# Fitting a nanobody to a charged helical surface

How can a binder grip a surface where charged side chains surround small nonpolar patches? Covering those patches is favorable, but burying a charge without a partner is costly. That is the problem posed by this site on a DUF1476 domain-containing protein from Alphaproteobacteria, where glutamates, lysines and arginine mingle with hydrophobic residues, mostly on helices.

Target sequence: MTTFDKREEGFERKFALDEEQKFKAEARRSKLLGLWVADKLGLSGDAAAAYAKEVVVADLEEAGDADVVRKVTKDLADKGITLPETELRAKMTELYAQAVQEVKAGI

Starting nanobody: EVQLVESGGGLVQPGGSLRLSCTTSTSRFRFFTPGWYRQAPGKQRELVASITSSGSTNYADSMKGRFTISRDNARNTVFLEMNNLTTEDTAVYYCNADVKVNGVSLGLYWGQGTQVTVSS

In silico complex, binder last:
């Protein structure tokens, strides 16, 4: 049992993100989400980049993702676009997986 | 919520030295790539130096050898030691707390700036 436990921990550590990688993946995920939402809002160029930065700041300043969900949902609704929370959270999960791969590749 | 407080600016004679400090309020400081930027009147804000979470430094070419960036993660502080100052170093100096992913800066948080004036 002890050997199995040690091997499982070693395997999990080898394939798991450390705290810095999780932080960077969170920031990258929120940038990707912001760019995706900016496109739906009709923003391009510098305006899209500025919007994506607002989403990253919202995500990183407070714990959890509730503020990001609230911000994105409100911004879209202000433009007459309804995005169900279930679809938004599914997209966020997809983008986090992408962000994790990008963070691992850059290390 | 994240606050950046710069200090250490002031008036100094040419050839003199100053040490700038920037203290952040975030407990996540160890993950950021903080840096120093400056803006002289009528010019664009330019990078002076930045330092990664692992301690790797990046300096603008014109600052190499005269300026030293360092960080103290226990105090959530980034420093800029400036030596052999000239009148061309006169500017407002800003610190930032940034996140880089694959070399791309997000430019997330900025301080209010501190004036450095080099004049005889």
């Amino acid at each position: 049992m002890t050997t199995f436990d040690k091997r499982e921990e070693g395997f999990e550590r080898k394939f798991a993100l450390d705290e810095e990688q999780k932080f960077k993946a969170e920031a990258r995920r929120s940038k990707l989400l912001g760019l995706w939402v900016a496109d739906k809002l009709g923003l391009s160029g510098d305006a899209a980049a500025a919007y994506a930065k607002e989403v990253v700041v919202a995500d990183l300043e407070e714990a959890g993702d509730a503020d990001v969900v609230r911000k994105v949902t409100k911004d879209l609704a202000d433009k007459g676009i309804t995005l169900p929370e279930t679809e938004l959270r599914a997209k966020m999960t997809e983008l986090y997986a992408q962000a994790v791969q990008e963070v691992k590749a850059g290390i | 919520e994240v606050q950046l407080v710069e200090s250490g600016g002031g008036l100094v004679q040419p050839g003199g030295s100053l040490r700038l400090s920037c203290t952040t309020s975030t407990s996540r400081f160890r993950f950021f790539t903080p840096g120093w930027y400056r803006q002289a009147p009528g010019k664009q804000r330019e990078l002076v130096a930045s330092i990664t979470s692992s301690g790797s430094t990046n300096y603008a070419d014109s600052m190499k050898g005269r300026f030293t960036i360092s960080r103290d993660n226990a105090r959530n502080t980034v420093f800029l030691e400036m030596n052999n100052l000239t009148t061309e170093d006169t500017a407002v100096y800003y610190c930032n707390a940034d996140v880089k992913v694959n070399g791309v800066s997000l430019g997330l948080y900025w301080g209010q700036g501190t004036q450095v004036t080099v004049s005889s």

Every structure and change in binding described here is computed rather than measured. Residues are numbered sequentially along each chain, not by an antibody scheme. All mutations are in the binder, and each mutant is compared with the parent sequence, the best design up to that point.

At the start, the binder's CDR1 loop gathers around target F23, and its CDR2 residue S53 hydrogen-bonds to target E20. CDR3 runs across the target from F23 and K24 to V56 and E61.

## Mutant 1

What would you expect from L106W in CDR3?

Result: Expect weaker binding. The leucine rests against target K31 and V56. Tryptophan keeps both and reaches A52 and K53, while binder V99 picks up target L60. However, the backbone hydrogen bond from binder G107 to target K53 disappears. The large ring may displace the loop, so touching more residues need not mean a better fit.

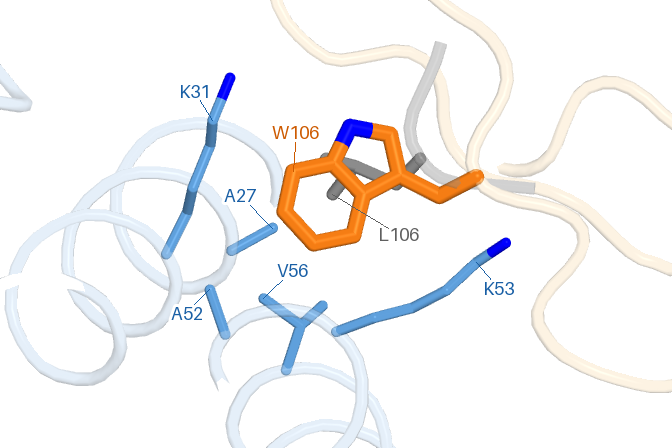
L106W beside target A27, K31, A52, K53 and V56, with the old side chain gray, the new one orange and target residues blue. Throughout, dashed lines are the polar contacts of just the one model drawn; the text counts only contacts that most of the models share.

## Mutant 2

Is F31I/L106F, spanning CDR1 and CDR3, bad news for binding?

Result: Yes, predicted binding is far worse. In the parent sequence, binder F31 lies against target E19, E20 and F23, and binder L106 against target K31 and V56. The mutant has no reliable placement on the target, so there are no new contacts to interpret and neither mutation can be singled out.

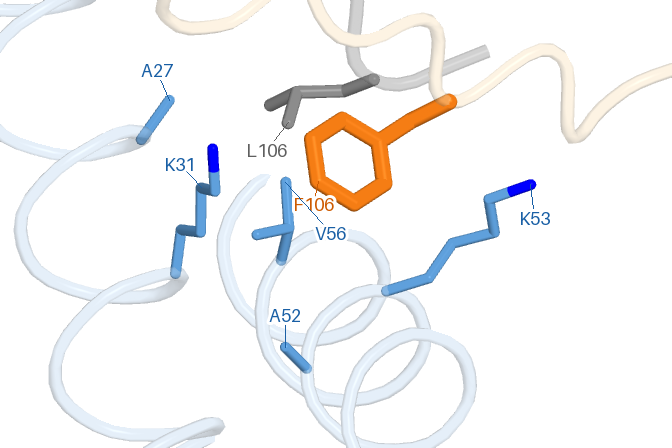
The L106F mutation with target A27, K31, A52, K53 and V56.

## Mutant 3

Does L108Y/Y109W in CDR3 reduce affinity?

Result: No, predicted affinity increases, and this mutant becomes the parent sequence. Binder Y109 touches only target E61, whereas tryptophan lies across V57, L60 and E61 and hydrogen-bonds to E61. An indole suits such a spot, offering a broad nonpolar face and an NH donor. Position 108 gives up its packing on target V56 and only grazes K53 and V57.

Binder V2, in the framework, gains packing and a backbone hydrogen bond with target E61, and binder V99 reaches target L60. These gains apparently outweigh the loss of three binder-to-target contacts: the R30–E19 salt bridge, V101–R28 packing and the G107–K53 hydrogen bond. The two mutations share the credit here.

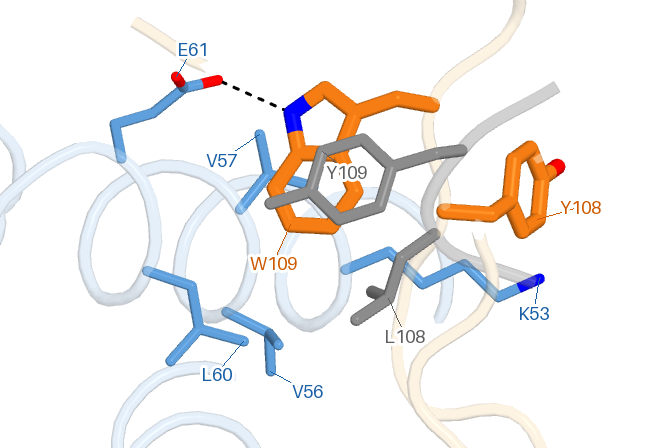
L108Y and Y109W with target K53, V56, V57, L60 and E61.

## Mutant 4

What should L106F/W109Y in CDR3 do to binding?

Result: Expect roughly unchanged binding, so the parent sequence stays. Binder L106 now sits among target A27, R28, K31 and V56, and phenylalanine keeps all four. Tyrosine at 109 still covers target V57 and L60 but trades the E61 contacts for a hydrogen bond to the V57 backbone. The mutations could each be neutral or could offset one another.

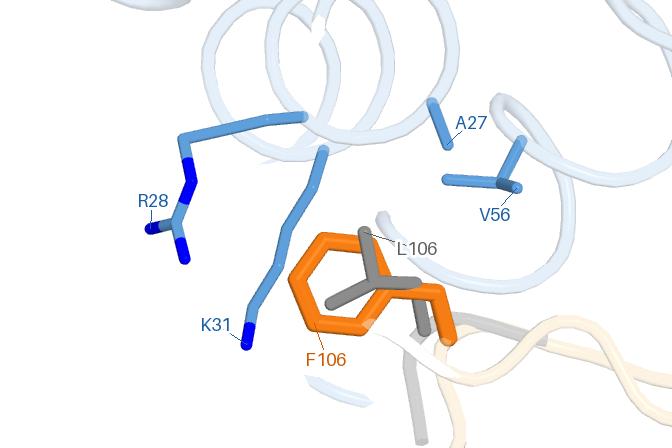
L106F with target A27, R28, K31 and V56.

## Mutant 5

Is V101I/L106W in CDR3 bad news for the binder?

Result: Yes, the prediction is for weaker binding. Isoleucine at 101 meets target K24 just as valine does, but tryptophan at 106 loses target A27 and V56, retaining only R28 and K31. The binder's V2 hydrogen bond to target E61 and its N102 contact with target G106 also go. The tryptophan is the likelier cause, given mutant 1.

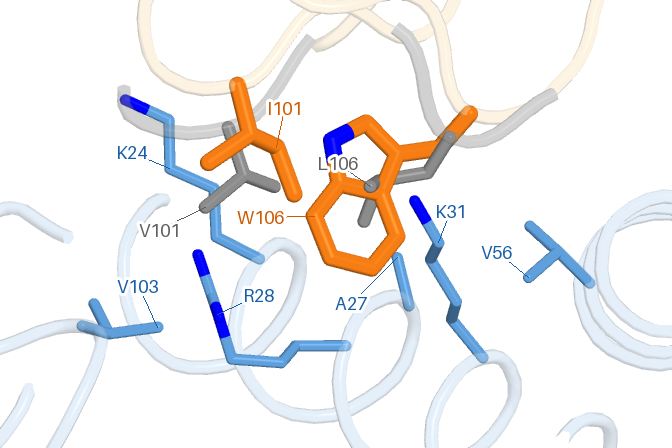
V101I and L106W with target K24, A27, R28, K31, V56 and V103.

## Mutant 6

Does N102Y in CDR3 lower affinity?

Result: Yes, predicted affinity falls sharply. The asparagine rests on target G106, near the C-terminus. Tyrosine adds packing on target V103 and I107 and a hydrogen bond to the V103 backbone, yet binder W109 loses all contact with target E61. Accommodating a large ring at one end of the loop may pull the other end out of position.

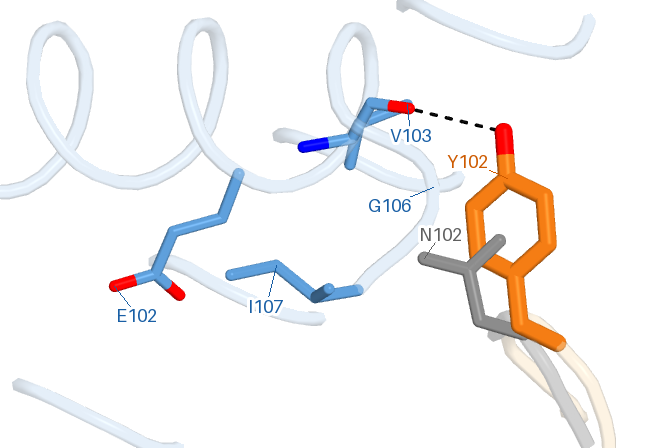
N102Y with target E102, V103, G106 and I107.

## Mutant 7

What would you expect from L106W alone in this parent sequence?

Result: Expect weaker binding. Tryptophan keeps target A27, R28 and K31 but loses V56. Distant hydrogen bonds also vanish, from binder V2 to target E61 and from binder S53 to target E20. The double ring seems too bulky for this niche and may tilt the whole binder.

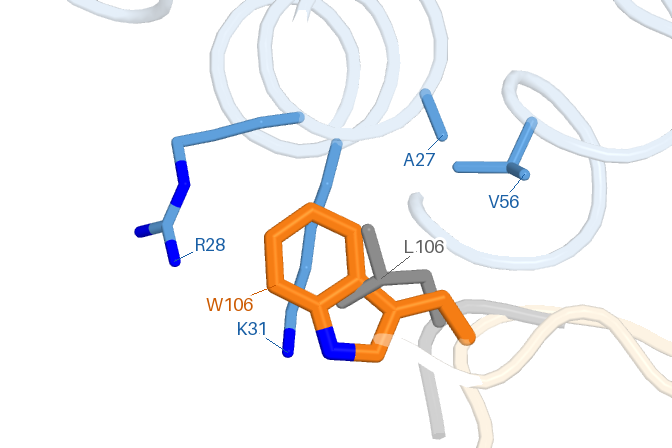
L106W with target A27, R28, K31 and V56.

## Mutant 8

Is V104L in CDR3 bad news for binding?

Result: No, it is predicted to be neither good nor bad, and the parent sequence is kept. Valine and leucine both just brush target K31. At the rim of the interface, an extra carbon probably finds little to cover.

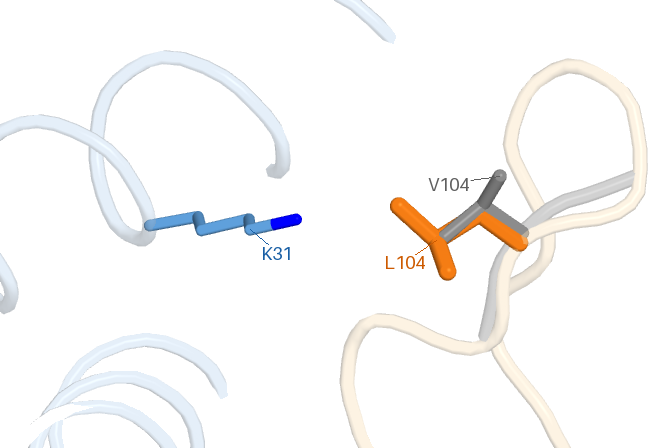
V104L with target K31.

## Mutant 9

Does F31S in CDR1 reduce affinity?

Result: Yes, predicted affinity decreases. The phenylalanine covers target E19, E20 and F23, whereas serine reaches only F23. The hydrogen bond from binder V2 to target E61 is lost too. Glutamates have nonpolar stems beneath their charged tips, and a small polar side chain probably cannot cover them.

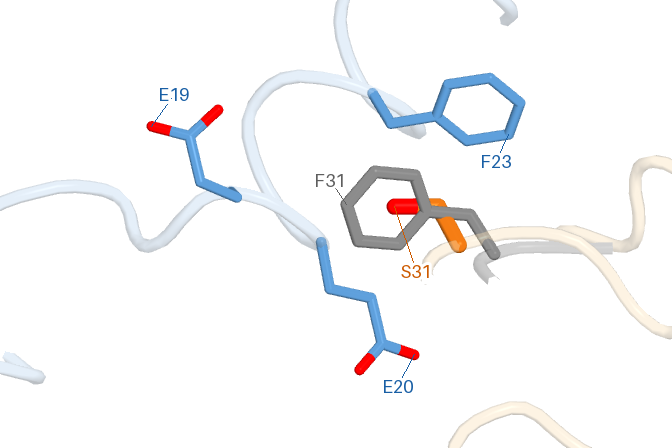
F31S with target E19, E20 and F23.

## Mutant 10

What should follow from W109Y alone in CDR3?

Result: Expect weaker binding. Tyrosine packs on target V57 and hydrogen-bonds to its backbone, but lacks tryptophan's contacts with L60 and E61. Binder V2 also loses its bond to target E61, although binder N102 gains target I107. This supports a role for tryptophan in mutant 3's gain, and suggests that F106 compensates for its absence in mutant 4.

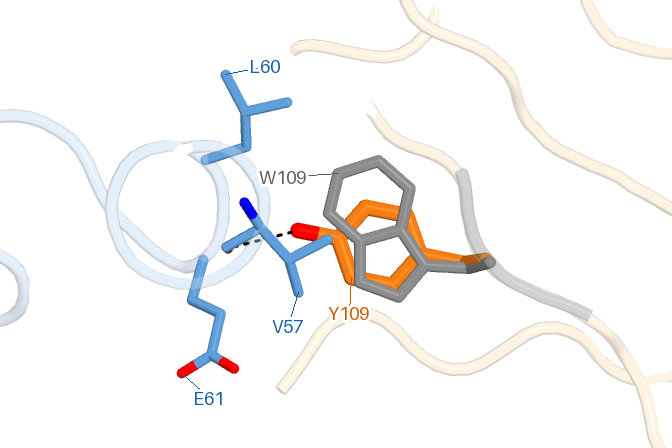
W109Y with target V57, L60 and E61.

## Mutant 11

Is S54G/L106W, in CDR2 and CDR3, bad news for binding?

Result: Yes, predicted binding weakens. Neither serine nor glycine at 54 makes lasting contact with the target. Tryptophan at 106 again loses target V56, and binder V2, V101 and N102 lose interactions with target E61, K24 and G106, respectively. The resemblance to mutant 7 points to the tryptophan, with no sign of rescue by glycine.

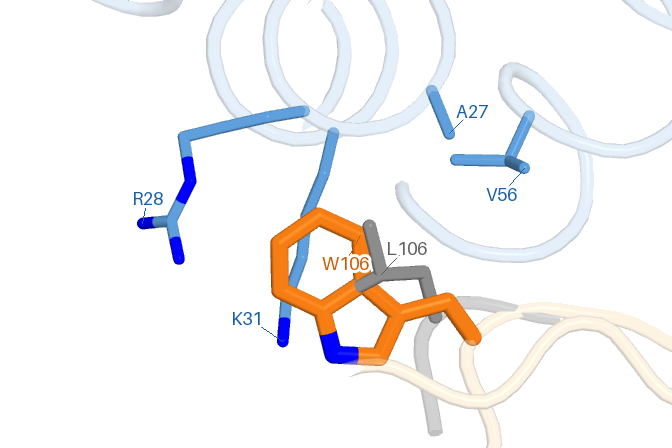
L106W with target A27, R28, K31 and V56.

## Mutant 12

Does N102D/G107R in CDR3 reduce affinity?

Result: Yes, predicted affinity drops steeply. Residue 102 leaves target G106 and, as aspartate, forms salt bridges with target R28 and K31. Residue 107 goes from skimming target V56 to skimming V57. The binder regains its R30 salt bridge to target E19, but loses hydrogen bonds to target E20 and E61, and its L106 leaves target A27.

The new charge pairs seem to come at the price of a shifted pose. Replacing glycine could also strain the loop, and the two effects cannot be separated.

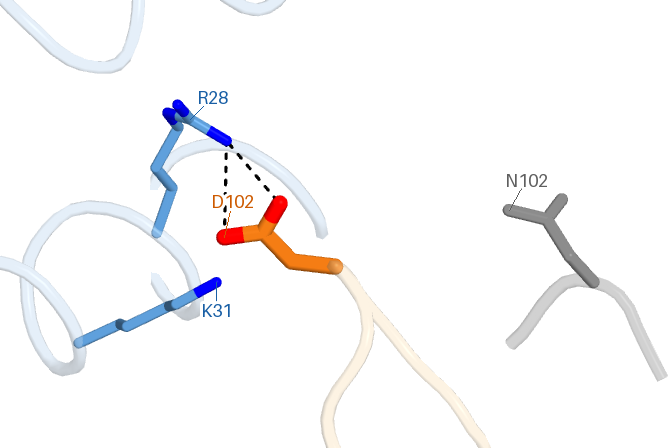
N102D with target R28 and K31, the old binder laid onto the new pose.

## Mutant 13

What would you expect from S105D/Y108F in CDR3?

Result: Expect weaker binding. Aspartate at 105, like serine, only grazes target K53 and forms no salt bridge. Phenylalanine at 108 keeps a faint contact with K53 but not with V57. Binder R30 regains target E19 while binder V2 loses its bond to target E61. These small local changes do not reveal which mutation is responsible.

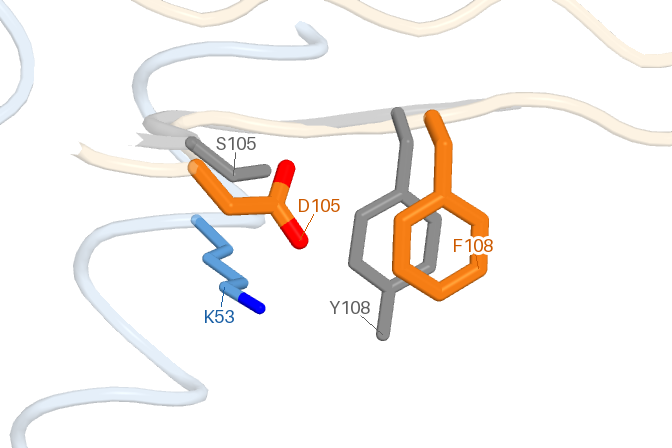
S105D and Y108F with target K53.

## Mutant 14

Is F32M in CDR1 bad news for binding?

Result: No, the prediction is good news, and this mutant becomes the parent sequence. Both side chains pack on target F23, and the only added contact is between binder N102 and target I107. Flexible methionine may fit the target's ring more comfortably than a second rigid ring does, though the contacts alone do not explain the gain.

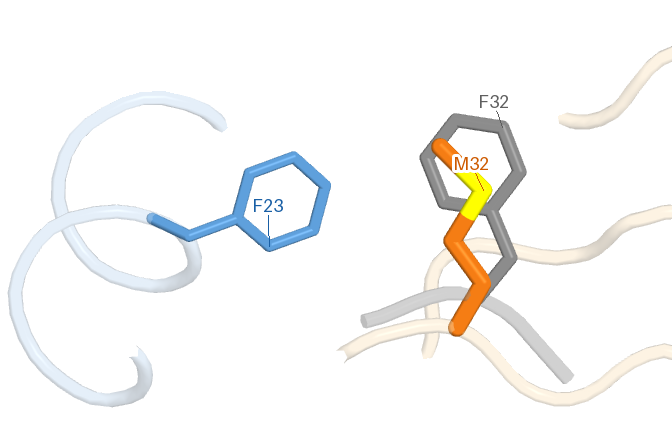
F32M with target F23.

## Mutant 15

Does N102P in CDR3 lower affinity?

Result: Yes, predicted affinity decreases. Proline keeps target G106 but loses I107. Binder K100 gains a backbone hydrogen bond to target K24, but binder L106 comes off target K31 and V56. The parent sequence's hydrogen bond from binder R28 to the target L60 backbone also breaks. Proline restricts the backbone and may reshape the loop.

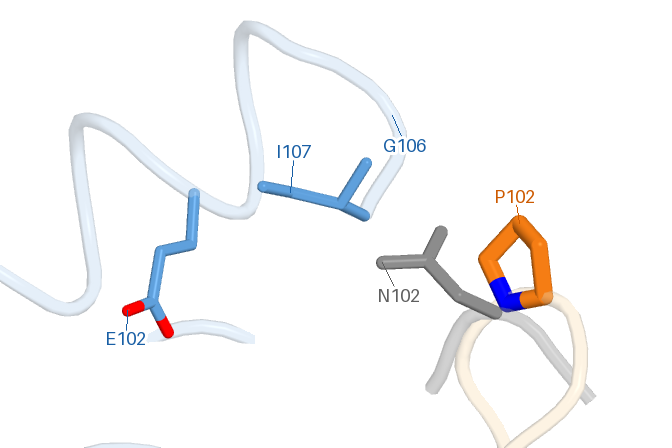
N102P with target E102, G106 and I107.

## Mutant 16

What should S105Y in CDR3 do to binding?

Result: Expect much weaker binding. Serine lightly touches target K53, and tyrosine does no more with target K31. Neighboring binder L106 loses target V56 and binder R28 loses its bond to target L60, although the binder's R30 salt bridge to target E19 returns. The ring appears to disturb the loop while gaining no packing of its own.

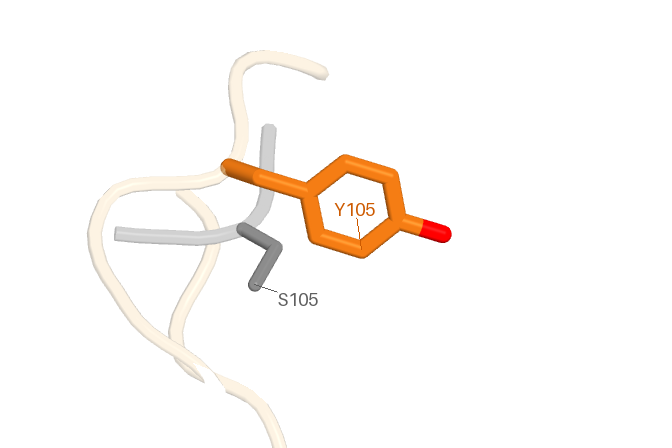
S105Y, with no target residue close enough to be drawn.

## Mutant 17

Is N102P/Y108L in CDR3 bad news for the binder?

Result: Yes, binding is predicted to weaken. Proline retains target G106 and I107 this time. Y108 packs on target K53 in the current parent sequence, whereas leucine only brushes K53 and V57. Binder S105 gains a backbone hydrogen bond to target K31, but binder L106 again loses target V56. Since proline is unfavorable alone, the leucine's share is uncertain.

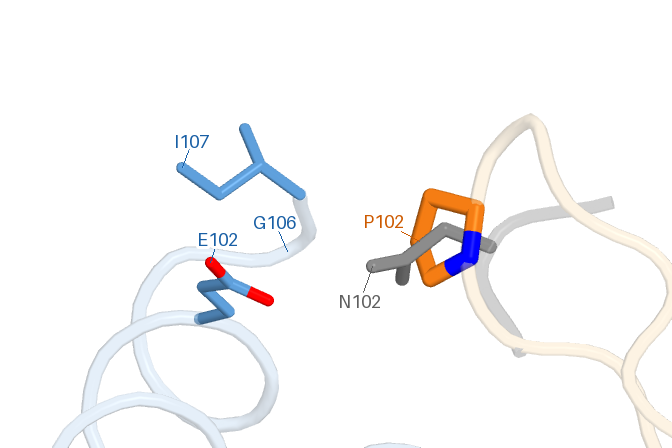
N102P with target E102, G106 and I107.

## Mutant 18

Does F31L/L106M, in CDR1 and CDR3, reduce affinity?

Result: No, predicted affinity holds steady, and the parent sequence stays. Leucine at 31 keeps target E19, E20 and F23, while methionine at 106 keeps target A27, R28, K31 and V56. Binder R30 adds a salt bridge to target E19 and binder S105 a backbone hydrogen bond to target K31, without net benefit. Both positions seem to accept another hydrophobic side chain that covers the same patch.

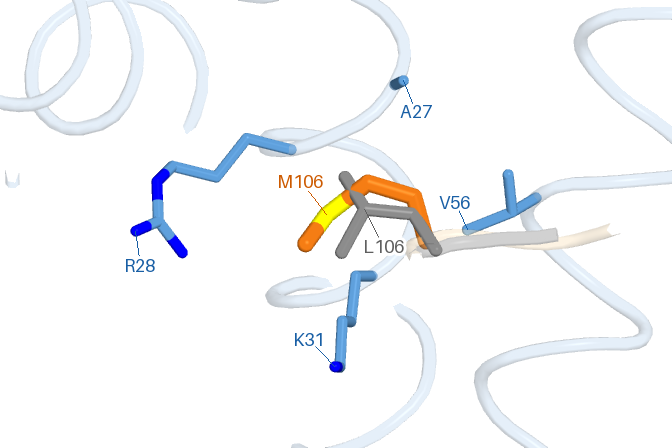
L106M with target A27, R28, K31 and V56.

## Mutant 19

What would you expect from F31G in CDR1?

Result: Expect much weaker binding. Glycine gives up the ring's packing on target E19, E20 and F23, leaving only glancing contact with F23 and K24. Binder R28 also loses its hydrogen bond to target L60. Removing the side chain probably both uncovers the patch and loosens CDR1.

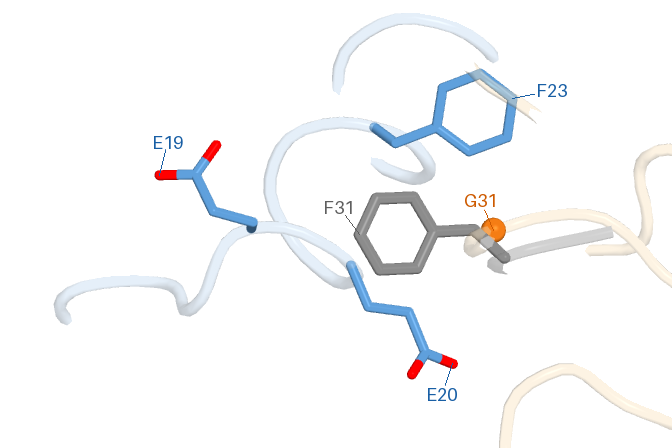
F31G with target E19, E20 and F23.

## The final design and what the target wants

The best design is mutant 14, carrying F32M/L108Y/Y109W. Its predicted binding is far better than that of the starting nanobody, with moderate confidence in the modelled interface.

Final sequence: EVQLVESGGGLVQPGGSLRLSCTTSTSRFRFMTPGWYRQAPGKQRELVASITSSGSTNYADSMKGRFTISRDNARNTVFLEMNNLTTEDTAVYYCNADVKVNGVSLGYWWGQGTQVTVSS

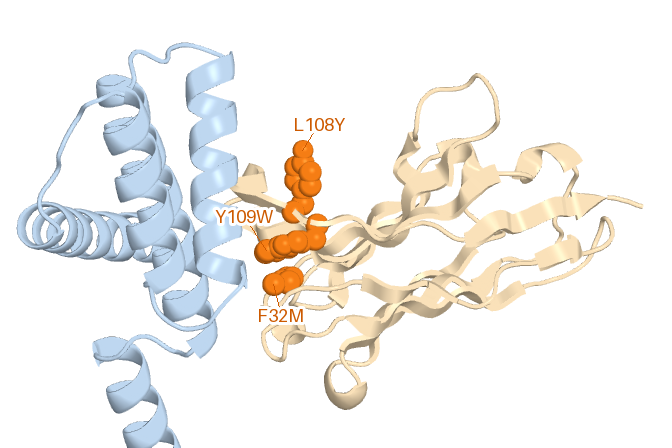
The final complex, with the target pale blue, the binder pale orange and side chains that differ from the start as orange spheres.

The predictions favor hydrophobic cover around target F23. Binder position 31 needs a sizeable nonpolar side chain: phenylalanine, or leucine as tested alongside M106. Methionine is preferred to phenylalanine at 32. Binder R28 and V99 also pack on target F23, with polar support from binder R28 to target E26 and from binder S53 to target E20.

In CDR3, the predictions favor tryptophan at 109 to span target V57, L60 and E61, accompanied by tyrosine at 108 and the bond from binder V2 to target E61. Position 106 suits leucine, wedged among target A27, R28, K31 and V56, with methionine and phenylalanine tolerated in some combinations. Asparagine at 102 and serine at 105 are best left in place.

The predictions argue against serine or glycine at 31, tryptophan at 106, tyrosine or proline at 102, and tyrosine at 105. Despite the target's many charges, no mutant that adds a salt bridge improves predicted binding. A new contact appears worthwhile only if the main hydrophobic patches stay covered.